User: How does an antibody grip a surface where exposed aromatic and aliphatic side chains lie among acids and lysines? The target is Rpo11, a DNA-directed RNA polymerase subunit from Candidatus Micrarchaeum sp.

Target sequence: MELNFKKDESKELMIEFDTGDLTLPDLIADRLNKNGDVSFAGVYKEHPEIGKPMLVIKTEKKKAREVLQKALEDIEGECEEMKDKLDKLQKRSK

Starting antibody Fv: VH: EVQLQQSGPELVKPGASVKMSCKASGYTFTDYYIHWNKQSHGKSLEWIGYIDTEDGSKGYNHKFKGKATLTVDKSSSTAYMDVRTLTSEDSAVYYCGREEGGALDYWGQGTTLTVSS VL: DVLMTQTPLSLPVSLGDQASISCRSSQTVDLNSWSNTLEWYLQKPGQSPKLLIYKVSNRFSGVPDRFSGSGSGTDFTLKISRVEAEDLGVYYCFQNYYGIATFGGGTKLEIK

Co-folded model of the target and the binder:
């Protein structure tokens, strides 16, 4: 997975993903939109059928990179929670 | 003949929700974004958000996050907007528009929402 | 946030006059992008808006050649060379910035 930072400013990020799959950028955008400092988070393609997705992030007060990092950490924490629950199920069944 | 046919007028009580529709015809629905716009009586147009009609990806004006929810049904070529927790400030005409190359080239006729005082 | 400022708010004219409407954006328009564009719409009384001009200067299908758009950077102008009765209504400039859409406040074109 390759990322291309098309815009990297204090309150604005534009990140192009090298895949047509919107699952990961949409997940990140959904998490970002729960943050009150985020004025916009969405995924946009220049060409809906063939374009690469662009994750667009705008913030009001906090640095966009910090807000993105926090969203990524939250997603990571949820994944770790699921792995722990799965590990407990395996021990129980054995 | 590109057409966007919106659902009829709504009269609702404060605190309720409403779901309005925008049915597309005359083109391949999944090739174009649909945008939603609000216009209160006598006021300017205000953008609500867009939806990618192919995969349901969406972006919202921050004023409408949590207020409006955009969805699509590809099988019926129809876009939907849910507006929740209605107040008198939500009384407006709501328009859908098709995006082509950045522009909203075709618009629906509008859905008038009146939230009773 | 992208801010769009239209002037004037109201533009009284006589039929046959030339009209000029200005739009200023806080976000530079990129003429080489299909994701950062500027448009003009006309909303006639009781109707939904209609596209007039896309990508700054291109007339949409069926739009008379008396309408012209120009500008670059952050400053844009819509001109009507000879105003007709069917041109009356509210004009909006609009910027699409990677899906983020913003309308100007509108300019009402009306008879003196």
């Amino acid at each position: 997975m390759e990322l291309n930072f098309k815009k990297d400013e204090s309150k604005e990020l534009m990140i192009e993903f090298d895949t047509g799959d919107l699952t990961l950028p949409d997940l990140i955008a959904d998490r970002l939109n729960k943050n009150g400092d985020v004025s916009f988070a969405g995924v946009y393609k220049e060409h809906p059928e063939i374009g690469k997705p662009m994750l667009v992030i705008k913030t009001e007060k906090k640095k966009a990179r910090e807000v993105l990092q926090k969203a990524l950490e939250d997603i990571e924490g949820e994944c770790e929670e699921m792995k722990d629950k799965l590990d407990k199920l395996q021990k129980r069944s054995k | 003949e590109v057409q966007l046919q919106q659902s009829g007028p709504e009269l609702v009580k404060p605190g309720a929700s409403v779901k309005m529709s925008c049915k597309a015809s005359g083109y391949t629905f999944t090739d174009y974004y649909i945008h939603w716009n609000k216009q209160s009586h006598g006021k300017s147009l205000e953008w609500i958000g867009y939806i990618d009609t192919e995969d349901g990806s969406k972006g919202y004006n921050h004023k409408f996050k949590g207020k409006a929810t955009l969805t699509v049904d590809k099988s019926s070529s129809t876009a939907y907007m849910d507006v929740r927790t209605l107040t008198s400030e939500d009384s407006a005409v709501y328009y859908c528009g098709r995006e082509e190359g950045g522009a909203l080239d075709y618009w629906g006729q509008g859905t008038t929402l009146t939230v009773s005082s | 946030d992208v801010l769009m400022t239209q002037t004037p708010l109201s533009l009284p004219v006589s039929l046959g006059d030339q009209a000029s409407i200005s739009c200023r954006s806080s976000q530079t328009v990129d003429l080489n992008s299909w994701s950062n564009t500027l448009e003009w719409y006309l909303q006639k009384p009781g109707q939904s808006p209609k596209l007039l001009i896309y990508k700054v200067s291109n007339r949409f299908s069926g739009v008379p050649d008396r309408f012209s758009g120009s500008g670059s950077g952050t400053d844009f102008t819509l001109k009507i060379s000879r105003v007709e009765a069917e041109d009356l209504g509210v004009y909006y400039c609009f910027q699409n910035y990677y899906g983020i859409a913003t309308f100007g406040g509108g300019t009402k074109l009306e008879i003196k």

Reply: It has to cover the greasy patches while accommodating the polar groups around them. All structures and binding effects here are inferred by computation, not observed. Numbering is sequential along each chain; antibody residues are marked heavy or light, and the rest are the target's. Each mutant is compared with the template, the best design so far.

User: Take heavy D55Y + light Y97K. Heavy Asp55, in CDR-H2, rests on Leu22 near the like-charged Asp26. Light Tyr97, in CDR-L3, hydrogen-bonds to Lys7 and Glu12 and lies against Glu12 and Met14.

Reply: This mutant comes out behind in the prediction, with no reliable binding position. Losing the tyrosine's contacts may be responsible, but the substitutions cannot be judged separately.

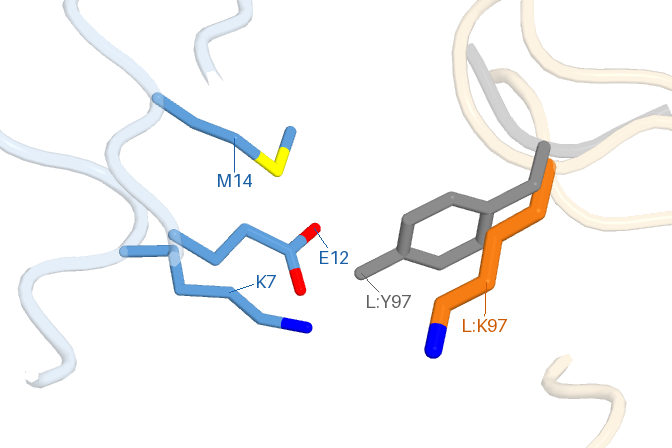
Light Y97K near Lys7, Glu12 and Met14, with the old side chain gray, the new one orange and target residues blue. These views use one predicted model apiece and draw its polar contacts as dashes; the text follows the consensus of the predictions, so the two can differ.

User: What about heavy G59N? This CDR-H2 glycine just grazes Phe40 and Ala41.

Reply: The prediction puts it far behind, and its placement is uncertain. There may be little room for a side chain so close to the target's strand.

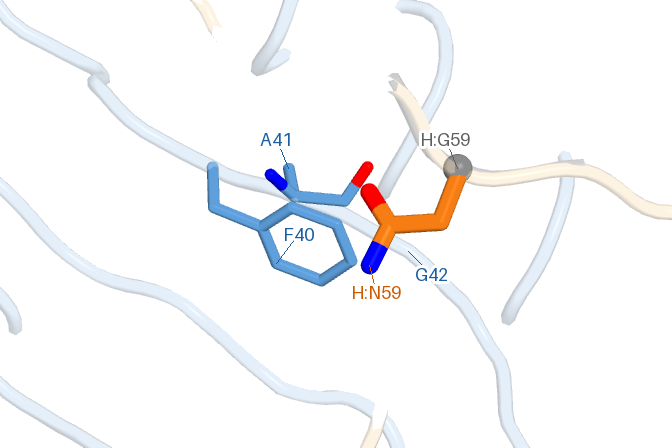
Heavy G59N, overlaid on the template's pose, beside Phe40, Ala41 and Gly42.

User: And heavy Y33R + light Y97K? Heavy Tyr33, in CDR-H1, lies against Tyr44 and Pro48 and hydrogen-bonds to the Lys45 backbone. Light Tyr97 meets Lys7, Glu12 and Met14.

Reply: The pair comes out far behind, with no dependable predicted arrangement. Flexible cations probably replace these rings poorly, though each one's share is unknown.

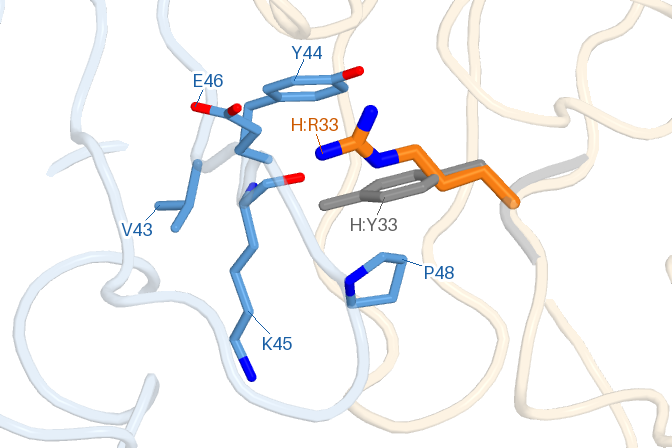
Heavy Y33R, overlaid on the template's pose, near Tyr44, Lys45 and Pro48.

User: How does light Y97W fare alone, at that same Lys7, Glu12 and Met14 patch?

Reply: It falls far behind in the prediction and finds no convincing position. Aromatic character alone seems insufficient. Tyrosine's hydroxyl can both donate and accept hydrogen bonds, suiting a neighboring lysine and glutamate, whereas the bulkier indole only donates.

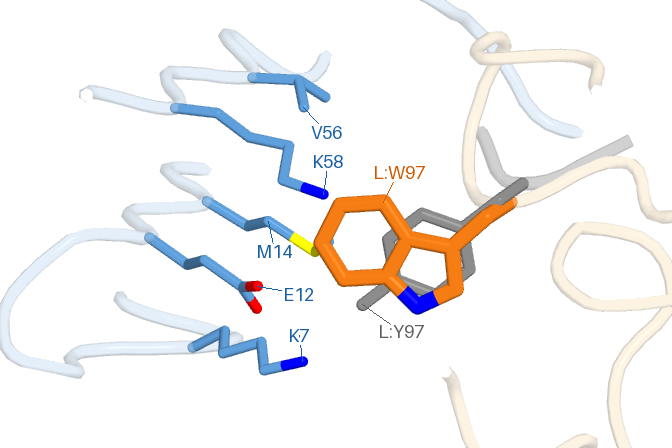
Light Y97W with Lys7, Glu12 and Met14.

User: What does heavy D55W do, replacing the aspartate beside Leu22 and Asp26?

Reply: It comes out ahead in the prediction and becomes the template. The tryptophan still rests on Leu22, and the like-charge pairing with Asp26 is gone. Relief of that repulsion is a plausible reason.

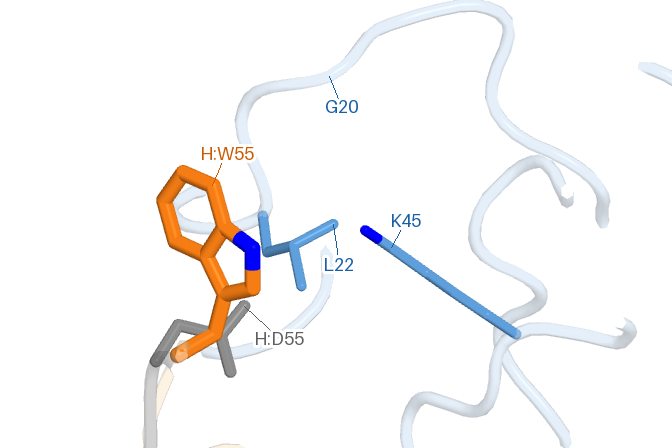
Heavy D55W beside Gly20, Leu22 and Lys45.

User: Consider heavy D52N + W55S in CDR-H2. Heavy Asp52 only brushes Leu22, while heavy Trp55 leans on it.

Reply: The prediction places this mutant far ahead, so both substitutions carry forward. Heavy Asn52 settles against Pro48, and heavy Ser55 hardly reaches Leu22. Heavy Thr30 gains a hydrogen bond to Glu49, and heavy Glu54 meets Pro48, although close to Glu49's like charge. Heavy Glu99 stops packing against Tyr44.

Shedding another acid may let the loop sit better against this acidic region. Neither substitution earns sole credit, but a large ring at heavy 55 appears unnecessary.

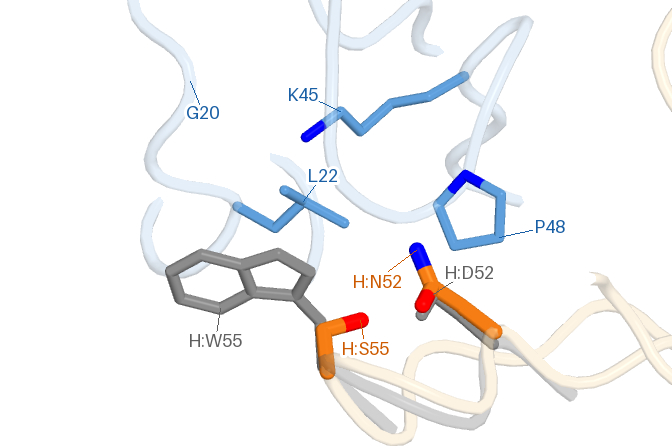
Heavy D52N + W55S near Leu22, Lys45 and Pro48.

User: What happens with light Y98F? That CDR-L3 tyrosine sits against Met14.

Reply: It comes out level in the prediction, and the template stays. Phenylalanine keeps the Met14 contact, suggesting that the hydroxyl adds little.

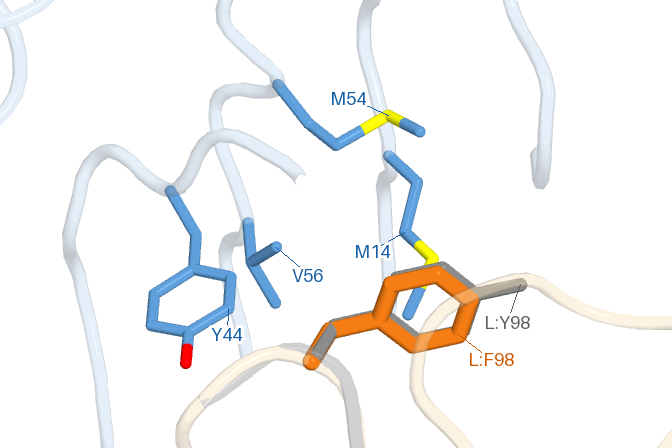
Light Y98F among Met14, Tyr44, Met54 and Val56.

User: And heavy Y32S + light Y98K? Heavy Tyr32, in CDR-H1, skims Pro48, and light Tyr98 covers Met14.

Reply: Here the predicted result is far behind. Both new residues keep those partners, so the contacts do not explain the drop. A charge may be unwelcome beside Met14, or the heavy-chain ring may support its loop.

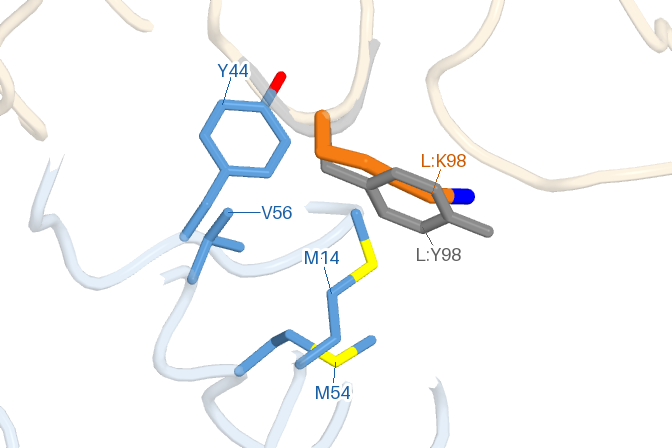
Light Y98K among Met14, Tyr44, Met54 and Val56.

User: Take heavy S57P + light Y98D. Heavy Ser57, in CDR-H2, hydrogen-bonds to Asp26, and light Tyr98 has its Met14 contact.

Reply: This combination lands far behind in the prediction, without a trustworthy placement. Proline lacks the hydroxyl and constrains the backbone, while aspartate brings charge to a greasy patch. Either could be costly.

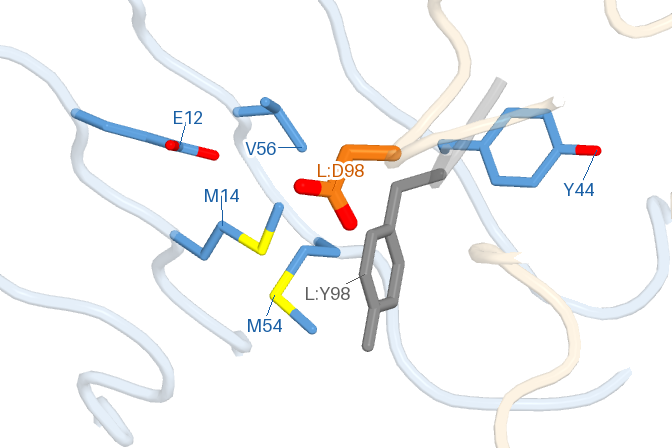
Light Y98D, overlaid on the template's pose, near Glu12, Met14 and Met54.

User: What of heavy S57K + light G99F? The serine bonds to Asp26, and the CDR-L3 glycine lightly touches Tyr44.

Reply: Far behind is the prediction, and the binding position is unresolved. Lysine could in principle pair with Asp26, but both substitutions add bulk where space may be tight.

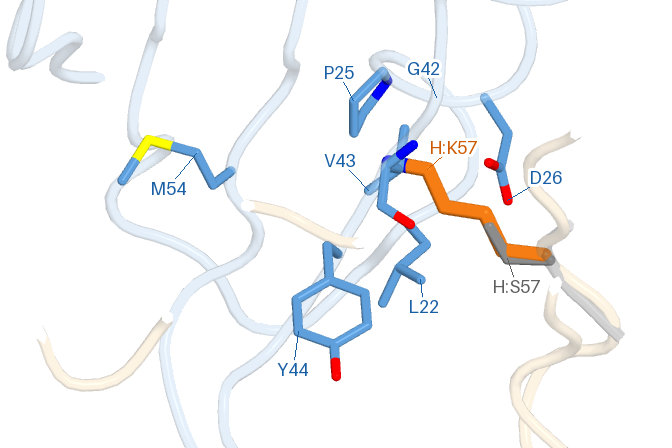
Heavy S57K, overlaid on the template's pose, near Leu22, Pro25 and Asp26.

User: How about light W34Y + N96G? In the template, light Trp34 of CDR-L1 spans Tyr44, Lys45 and Glu46, while light Asn96 of CDR-L3 grazes Tyr44.

Reply: The mutant draws level in the prediction and is not retained. Light Tyr34 lies against Glu46 and His47, and light Gly96 makes no lasting contact. Heavy Glu99 packs against Tyr44 while heavy Tyr50 ceases to, and light Tyr98 reaches Met54. These gains and losses may cancel.

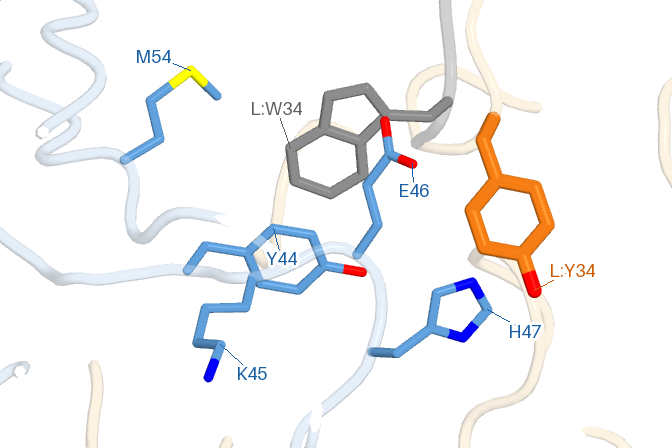
Light W34Y beside Tyr44, Lys45, Glu46 and His47.

User: And heavy Y50W + light I100F? Heavy Tyr50, in CDR-H2, meets Phe40 and Tyr44 and hydrogen-bonds to the Val43 backbone. Light Ile100, in CDR-L3, touches Phe40 and Lys58.

Reply: Together they come out far behind in the prediction. Heavy Trp50 keeps both aromatic partners but loses the hydrogen bond, and light Phe100 retains only Phe40. New contacts from heavy Trp47 to Phe40 and light Tyr98 to Met54 apparently cannot compensate. The lost bond or the added bulk could be responsible.

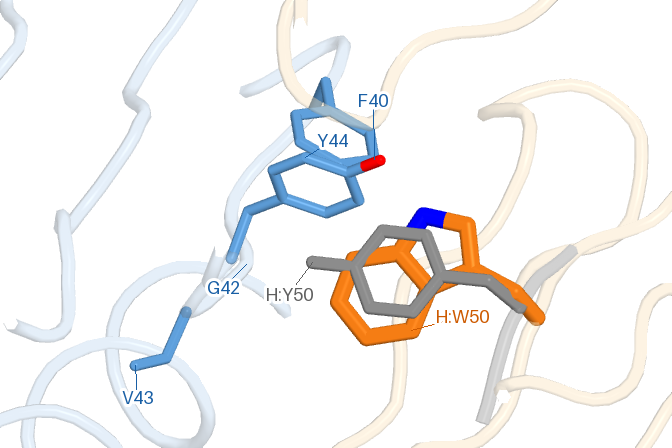
Heavy Y50W beside Phe40, Gly42, Val43 and Tyr44.

User: What does heavy Y32F do, where the tyrosine skims Pro48?

Reply: The prediction is essentially unchanged, and so is the template. Phenylalanine brushes Pro48 just as lightly, so the hydroxyl looks dispensable.

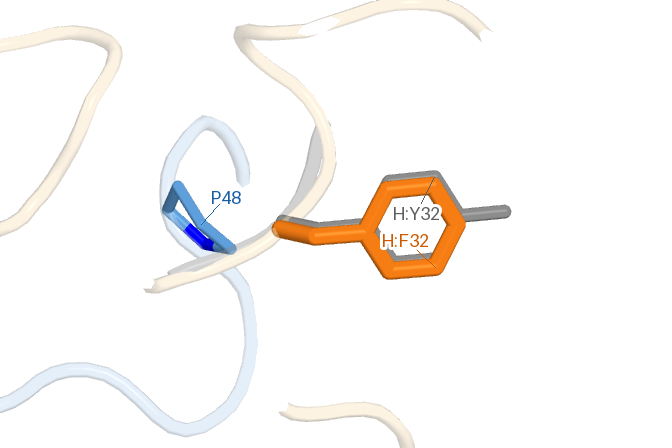
Heavy Y32F near Pro48.

User: Consider light Q27N + I100L. Light Gln27, in CDR-L1, grazes Lys7, and light Ile100 contacts Phe40 and Lys58.

Reply: This one ties in the prediction, leaving the template in place. Light Asn27 has no stable contact, while light Leu100 keeps both partners. Tyr44 trades packing from heavy Tyr50 and light Trp34 for heavy Glu99 and light Tyr98. Light Tyr98 also gains Met54, and light Trp34 leaves Lys45. A similarly sized aliphatic residue seems acceptable beside Phe40.

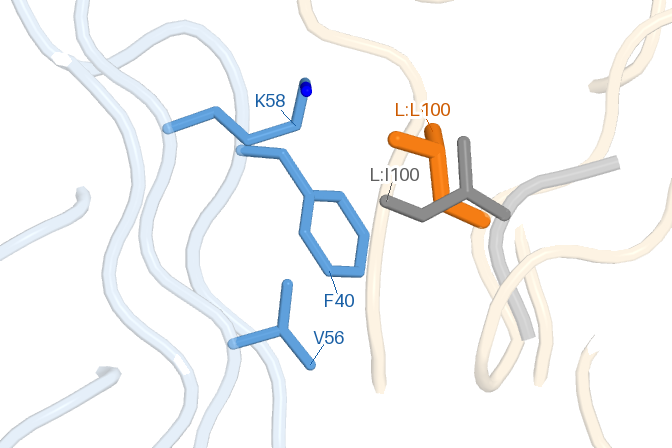
Light I100L among Phe40, Val56 and Lys58.

User: What about heavy D31N + E54Y? Heavy Asp31 in CDR-H1 and heavy Glu54 in CDR-H2 both lie near Glu49's negative charge, the latter resting on Pro48 and Glu49.

Reply: The mutant comes out ahead in the prediction and becomes the template. Heavy Asn31 hydrogen-bonds to His47. Heavy Tyr54 keeps the packing and hydrogen-bonds to Glu49, while heavy Thr30 loses its bond there. Exchanging repulsion for hydrogen bonding probably helps, although neither substitution is isolated.

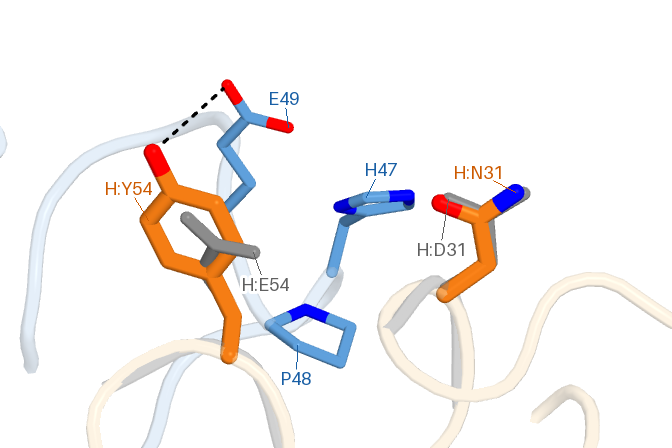
Heavy D31N + E54Y beside His47, Pro48 and Glu49.

User: Which design is best overall?

Reply: That last template, which carries heavy D31N + D52N + E54Y + D55S. It comes out far ahead of the start in the prediction, with a confidently modelled interface.

Its sequence: VH: EVQLQQSGPELVKPGASVKMSCKASGYTFTNYYIHWNKQSHGKSLEWIGYINTYSGSKGYNHKFKGKATLTVDKSSSTAYMDVRTLTSEDSAVYYCGREEGGALDYWGQGTTLTVSS VL: DVLMTQTPLSLPVSLGDQASISCRSSQTVDLNSWSNTLEWYLQKPGQSPKLLIYKVSNRFSGVPDRFSGSGSGTDFTLKISRVEAEDLGVYYCFQNYYGIATFGGGTKLEIK

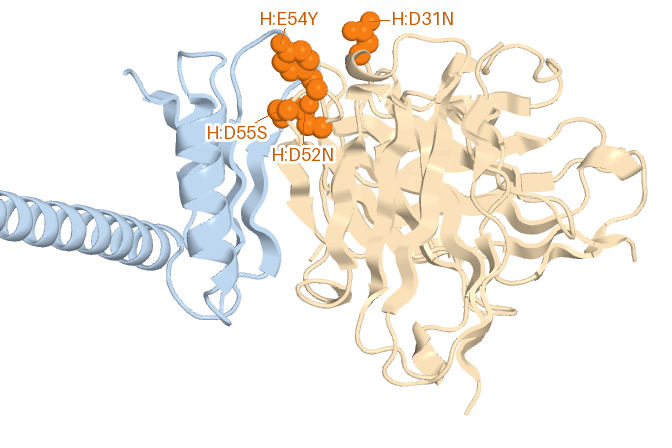
The whole final complex, with the target pale blue, the antibody pale orange and side chains that differ from the start as orange spheres.

User: What does this target want from a binder?

Reply: The predictions favor neutral side chains facing Asp26 and the His47 to Glu49 loop: asparagine at heavy 31 and 52, tyrosine at heavy 54 and serine at heavy 55. In the final model, heavy Asn52 also hydrogen-bonds to the Pro48 backbone.

They favor keeping tyrosines that both pack and hydrogen-bond: heavy 33 and 50 around Tyr44, and light 97 at Lys7 and Glu12. Heavy Ser57 bonds to Asp26 and heavy Glu99 to Tyr44, while framework residues heavy His62 and Lys65 meet Ser39, Asn33 and Val38. Tyrosine or phenylalanine suits light 98 and heavy 32, an aromatic ring suits light 34, and isoleucine or leucine suits light 100.

They argue against acids near Asp26 or Glu49, asparagine at heavy 59 and tryptophan at light 97. Charged replacements for the interface tyrosines and extra bulk at heavy 50, heavy 57, light 99 or light 100 also look unfavorable, though that evidence comes only from paired substitutions.